Editing a nanobody against a SnoaL-like protein

The target is a SnoaL-like domain-containing protein from Actinomycetota: MGRDAVTGWVERYEQAWRAQDVDGLDRLFAEDARYLRSPYDPEPLEGLDAIRGFWADPTPFTMTAAVIAADGPDAVVRVEVRYGGDKPQEYRDLWVLRFGPDGRAELFEEWAYWPEKTYTVAE

The starting binder is a nanobody, numbered sequentially along its chain: QVQLQESGGGLVQAGGSLRLSCVASGRTFSNYLVVWFRQAPGKERKFVAAIRLENTSYAESVKGRFTISRDNAKNTVHLQMNSLKPEDTAVYYCHSRVGKPGPPYWGKGTQVTVSS

The predicted pose of the binder on its target:
């Protein structure tokens, strides 16, 4: 995947999120895609139906994204998301992506950090 | 860590009402996304309703009948279920997360049974 193709994919991801287009997710994710919400996600989303179930977030947001690496099927995207309201929430993220030959993601792994997130996990 | 506990399930006749609650402990979840899912025997979990801040979303099959709401003072989310139908019979799960990233939190579920 070249940088332009990765950028296009990121734009479609944002559009699907903003529109809550659950049915359209088969254009973004392979049928057997894995979606990790963190590197140590104890319950990875396995397959398109699981990813569709996760998509339910009606909150308006702003997002910026930049492709910082693209190498064959692999890409890294730097993302910043902000939710509005009286107490805005924000996070910065790295999306680690692996694409299949049809341009759908086979792996989507988030490496997110937010204000007040500790460096080490308090277990 | 956030621990979630559902309550308010039970047996009700068709046309009746139930009010489910999801109480969080460990951390305030006032700005977290909270989603109700339901799972009938032998079927996959299905989206019912979601809330974050003042924004709500509903599955088409429950619009106009179910209302999701949040009481931040009690760290609780409610699902008011009216005009219940036998097809609403399922285990109802509370799910929460900070955003799209981050660890998911799930409750253990509460059974809702709607008799015809």

Every structure and binding outcome here was predicted, and none was measured.

The first mutant was G102W, in the binder's CDR3, where the glycine made a backbone hydrogen bond with target R37. The edit improved predicted binding over the starting design. The hydrogen bond disappeared, but the tryptophan lay against target Y91 and W114, and this aromatic contact probably more than covered the loss. G102W was carried forward.

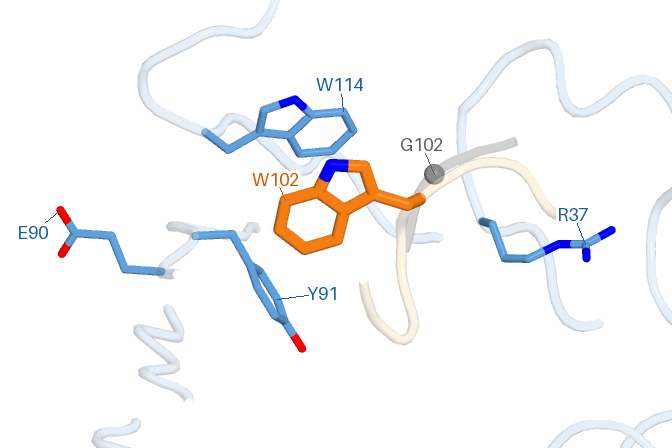
G102W, with the old residue in gray, the new one in orange and target R37, E90, Y91 and W114 in blue. In every panel, a dashed line is a polar contact in that particular model; the text counts only contacts that most of the models share.

Next came P104F, replacing a CDR3 proline that only grazed target R37. The substitution reduced predicted affinity relative to the best design so far. The phenylalanine did rest against R37, but binder N31 lost a hydrogen bond to the backbone of target K87. In this version of the loop, the ring may have cost more in fit than it returned, and it was dropped.

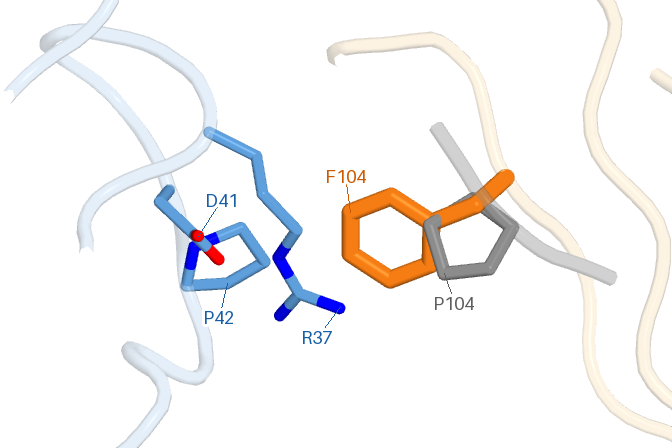
P104F beside target R37, D41 and P42.

G99D put an aspartate in place of a CDR3 glycine that brushed target Y83. Predicted binding went sharply down, and the mutant could not be placed on the target with confidence. Perhaps the loop, as it then sat, needed glycine's flexibility or had no room for a charged side chain.

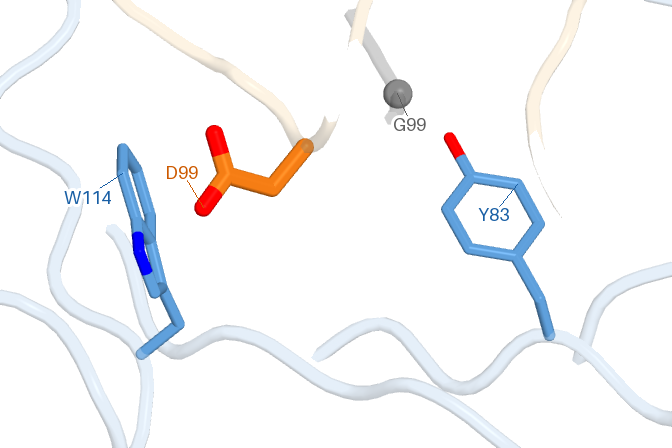
G99D overlaid on the earlier pose, with target Y83 and W114.

The following mutant combined L33F, N55W, T56Y and P104W. In CDR1, L33 had leaned on target D57. In CDR2, N55 had sat against target P58 and P60 while T56 just reached P58, and P104 had grazed target R37. Modelled binding seemed far weaker than for the best design so far. No reliable pose emerged. So many large rings may have crowded the interface, though none can be blamed individually.

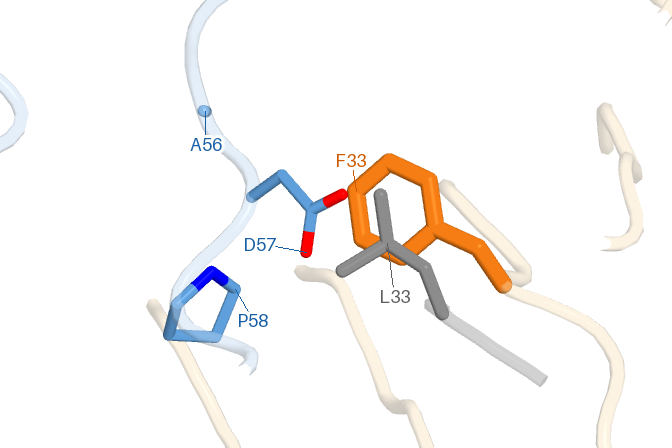
L33F near target A56, D57 and P58.

N55Y and K100W then came together, replacing the asparagine on target P58 and P60 and a CDR3 lysine that lay against target W17. As far as predicted binding went, the pair was detrimental. The tyrosine covered target P58, T59 and P60, but the binder shifted and the tryptophan landed on target P42. Binder R52 lost its packing against target T59 and Y83, and framework E44 gained a salt bridge to target R52 while coming close to the like-charged D49. The loss may reflect this repositioning more than either side chain's chemistry.

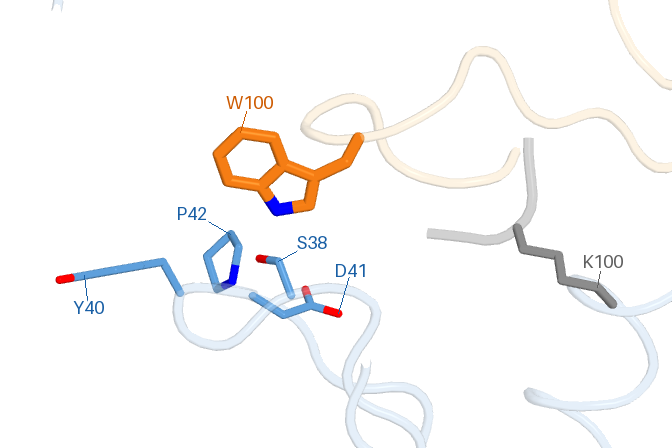
K100W with the old binder overlaid on the new pose, near target S38, Y40, D41 and P42.

H95Y, V98Y, K100Y and W102L all fell in CDR3. H95 had no consistent partner, V98 touched target Q89, K100 touched W17, and W102 lay on Y91 and W114. Their effect was to reduce predicted binding greatly, leaving no trustworthy pose. Adding several tyrosines while shrinking the tryptophan may have reshaped the loop too much.

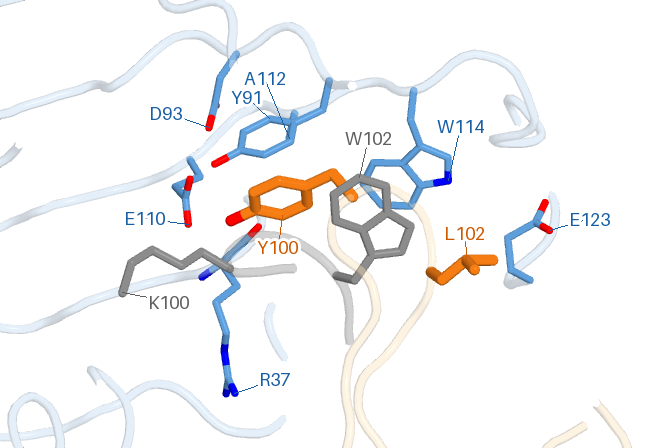
K100Y and W102L overlaid on the earlier pose, with target R37, Y91, D93, E110, A112, W114 and E123.

Another mutant carried I51L, T56D, P103Y and P104S. The old residues were all marginal contacts: I51 and T56 with target P58, P103 with W114, and P104 with R37. These substitutions greatly reduced predicted affinity, and the binder found no convincing placement. Such light contacts explain little, although prolines restrict the backbone, and removing an adjacent pair could have loosened CDR3.

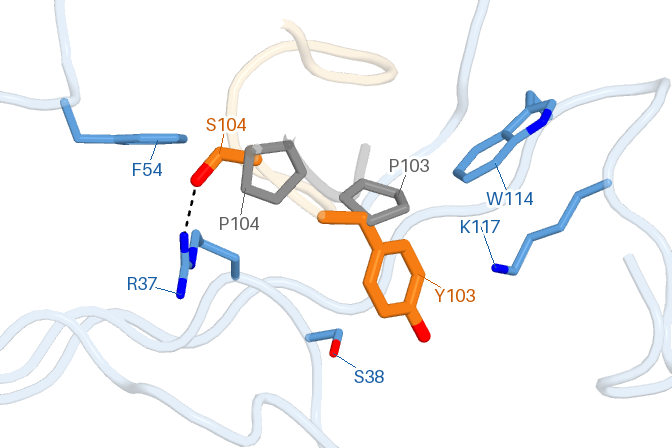
P103Y and P104S near target R37, S38, F54, W114 and K117.

V35E, N55W, H95Y and Y105F were tried next. Binder V35 had skimmed target A56, N55 had rested on P58 and P60, and neither H95 nor Y105 had a steady contact. Predicted binding fell far below that of the best design so far, again without a dependable pose. A glutamate beside the small, nonpolar A56 is one suspect, but the edits cannot be separated.

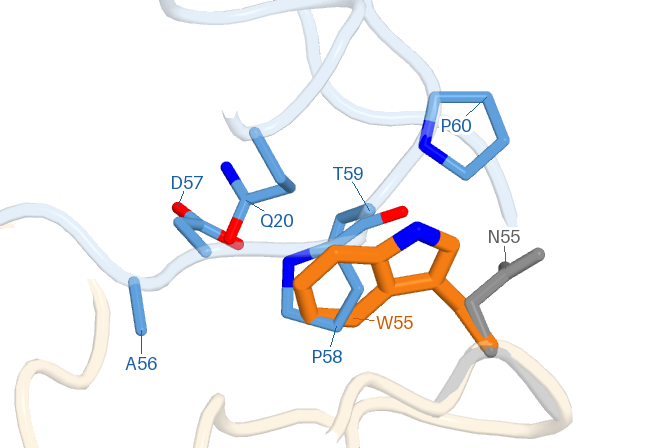
N55W overlaid on the earlier pose, with target Q20, A56, D57, P58, T59 and P60.

N55Y was then paired with P101F. The asparagine had touched target P58 and P60, and the CDR3 proline had touched Y91, A112 and W114. Predicted binding seemed stronger than for the best design so far. Y55 spread across target P58, T59 and P60, while F101 kept the proline's partners and added R37 and E110. Elsewhere, binder S57 gained a hydrogen bond to target Q20 and framework F47 reached target V22, although binder N31 and R52 gave up some contacts.

Aromatic rings stack well on prolines and can fill a broad patch such as the one around target Y91, so either edit could have helped. Both were carried forward alongside G102W.

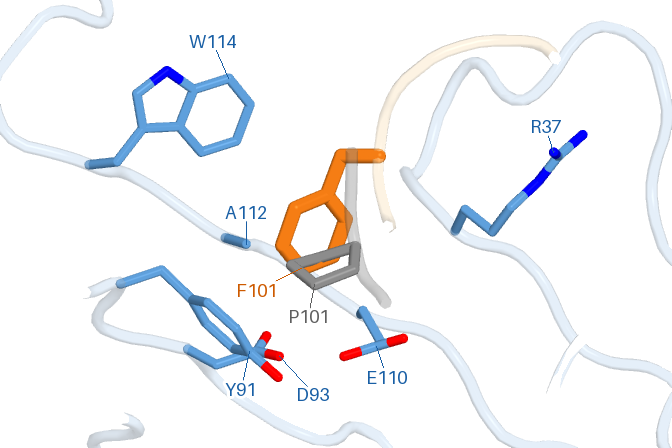
P101F among target R37, Y91, D93, E110, A112 and W114.

The next mutant held R52K, Y55R, S57E and R97L. Binder R52 had formed a salt bridge with target D57, Y55 had covered P58 through P60, S57 had hydrogen bonded to Q20, and R97 had lain against F54 and bonded to its backbone. For predicted binding, the set was severely detrimental, and no credible pose remained. Disturbing several polar contacts and a ring contact together was probably too much.

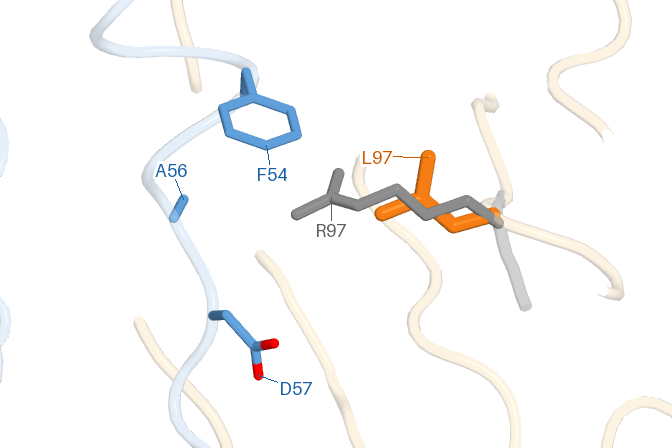
R97L overlaid on the earlier pose, with target F54, A56 and D57.

K100W was then tried alone. By now the lysine touched target F54 and Y91, with a hydrogen bond to Y91 and a salt bridge to E110. The edit did essentially nothing to predicted binding. The tryptophan bonded to the backbone of target R37 and settled against R37, Y91, E110 and A112, while binder F101 lost its hold on Y91, E110 and A112. This looked like an even trade, with one ring taking over its neighbor's place. The lysine stayed.

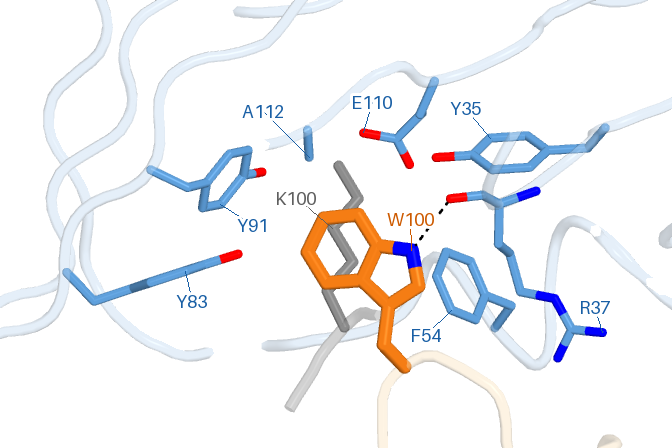
K100W with target Y35, R37, F54, Y83, Y91, E110 and A112.

L33I, Y55K, S57N and F101V followed. L33 had touched target D57, Y55 the P58 to P60 stretch, S57 target Q20, and F101 the patch around Y91 and A112. The substitutions sharply lowered predicted affinity, and the complex could not be modelled with confidence. Losing the rings at both 55 and 101 is a plausible cause, though the other edits may have contributed.

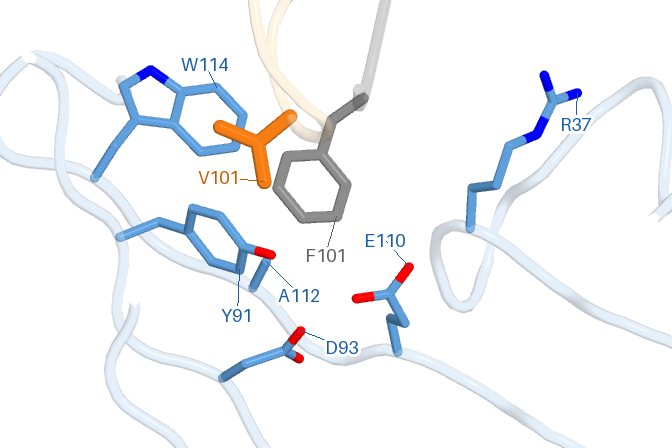
F101V near target R37, Y91, D93, E110, A112 and W114.

S57Y changed only the CDR2 serine that touched and hydrogen bonded to target Q20. Predicted binding was far down against the best design so far. The tyrosine reached target Q20 and P58 but made no hydrogen bond, and binder F47 came away from target V22, as did K100 from Y91. A small polar group seems to suit this spot, where a ring may nudge the rest of the binder out of place.

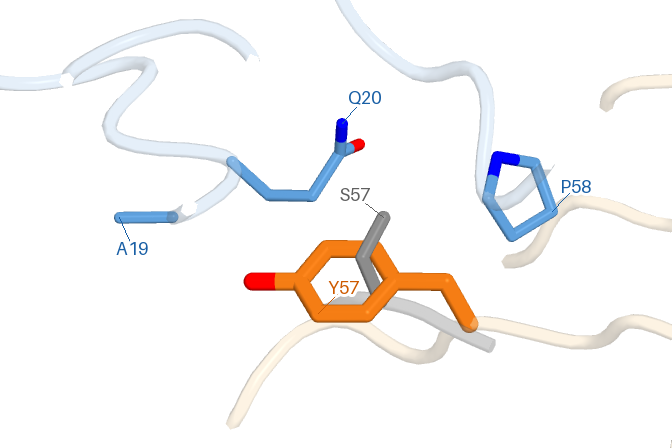
S57Y beside target A19, Q20 and P58.

F101M replaced the ring that lay against target R37, Y91, E110, A112 and W114. Modelled binding appeared much weaker than for the best design so far. The methionine kept only W114. Being hydrophobic was evidently not enough, and with lysine still at 100, this patch probably depended on the broad, rigid shape of F101.

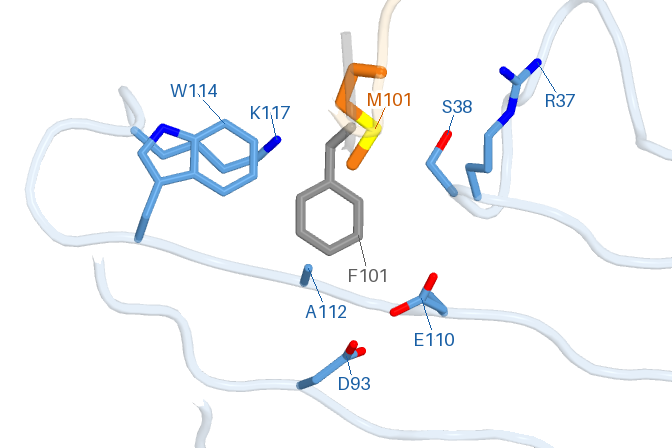
F101M with target R37, S38, D93, E110, A112, W114 and K117.

R97H, K100W, W102S and P104F were made together in CDR3. R97 had touched target F54 and bonded to its backbone, K100 had engaged F54, Y91 and E110, W102 had rested on W114, and P104 had grazed R37. In terms of predicted binding, the combination was beneficial. H97 stayed on target F54 without the hydrogen bond. W100 took over the patch of R37, Y91, E110 and A112, leaving F101 against target S38. Both W100 and S102 hydrogen bonded to R37, and F104 nestled against R37, L45 and F54.

Alone, K100W had been neutral in the predictions and P104F harmful, so the gain probably came from the loop fitting differently as a whole. One possibility is that the small serine let the backbone approach target R37 and made room for the rings. The whole set was carried forward.

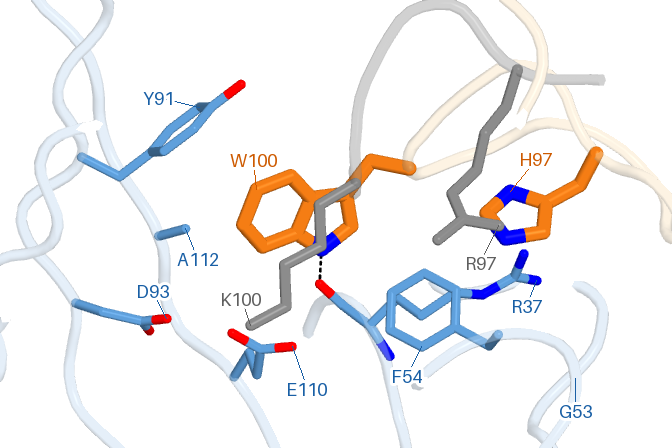
K100W and R97H with target R37, G53, F54, Y91, D93, E110 and A112.

The next mutant combined L33N, Y55R, F101L and F104D. L33 had touched target A56 and D57, Y55 had covered P58 through P60, F101 had met S38, and F104 had sat against R37, L45 and F54. The effect was a steep reduction in predicted binding, with no reliable pose. The edits stripped away nonpolar surface in several places, and an aspartate would likely be a poor neighbor for target L45 and F54.

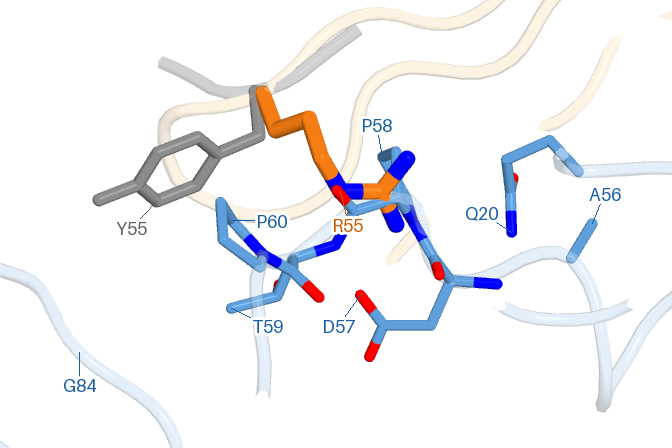
Y55R overlaid on the earlier pose, with target Q20, A56, D57, P58, T59, P60 and G84.

G99D was tried again, in a loop where the glycine now had no steady target contact. The substitution was about neutral for predicted affinity. The aspartate found no partner either, while binder E44 gained a salt bridge to target R52 and F101 left target S38. Position 99 had apparently moved clear of the target, which could explain why the same edit had been so costly earlier. The glycine stayed.

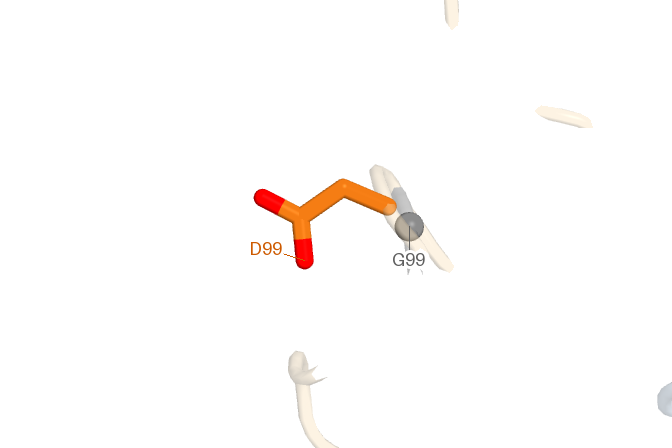
G99D, with no target residue close enough to be drawn.

The best design overall differed from the start by N55Y, R97H, K100W, P101F, G102S and P104F. It was predicted to bind far better than the starting nanobody, with moderate confidence in the modelled interface.

Its sequence was: QVQLQESGGGLVQAGGSLRLSCVASGRTFSNYLVVWFRQAPGKERKFVAAIRLEYTSYAESVKGRFTISRDNAKNTVHLQMNSLKPEDTAVYYCHSHVGWFSPFYWGKGTQVTVSS

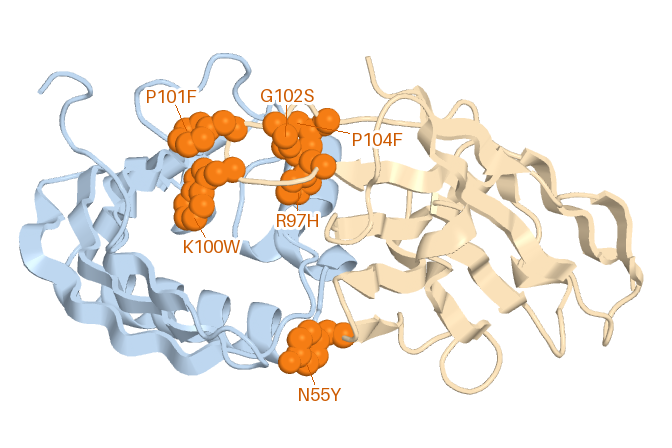
The final complex, with the target in pale blue, the binder in pale orange and the side chains that differ from the start as orange spheres.

For this target, the predictions favor a CDR3 that lays an aromatic ring on the patch formed by target R37, Y91, E110 and A112, whether from binder position 101 or, as in the final design, from W100. They favor that tryptophan in combination with a small S102 bonding to target R37, H97 against F54, and F104 against L45 and F54. In CDR2, they favor Y55 across target P58 through P60 and a small hydrogen-bonding residue at 57 for target Q20. Binder R52, paired with target D57, and L33, against A56 and D57, also persisted in the interface, though neither was tested alone.

The predictions argue against bulk at binder position 57, against swapping the ring on the Y91 patch for a flexible chain, and against aspartate at 99 when that position lies close to the target. Mutants that put a positive charge at 55 or an aspartate at 104 also fared badly, but always alongside other edits. Above all, the predictions favor judging CDR3 edits together, since the value of each side chain depended on its neighbors.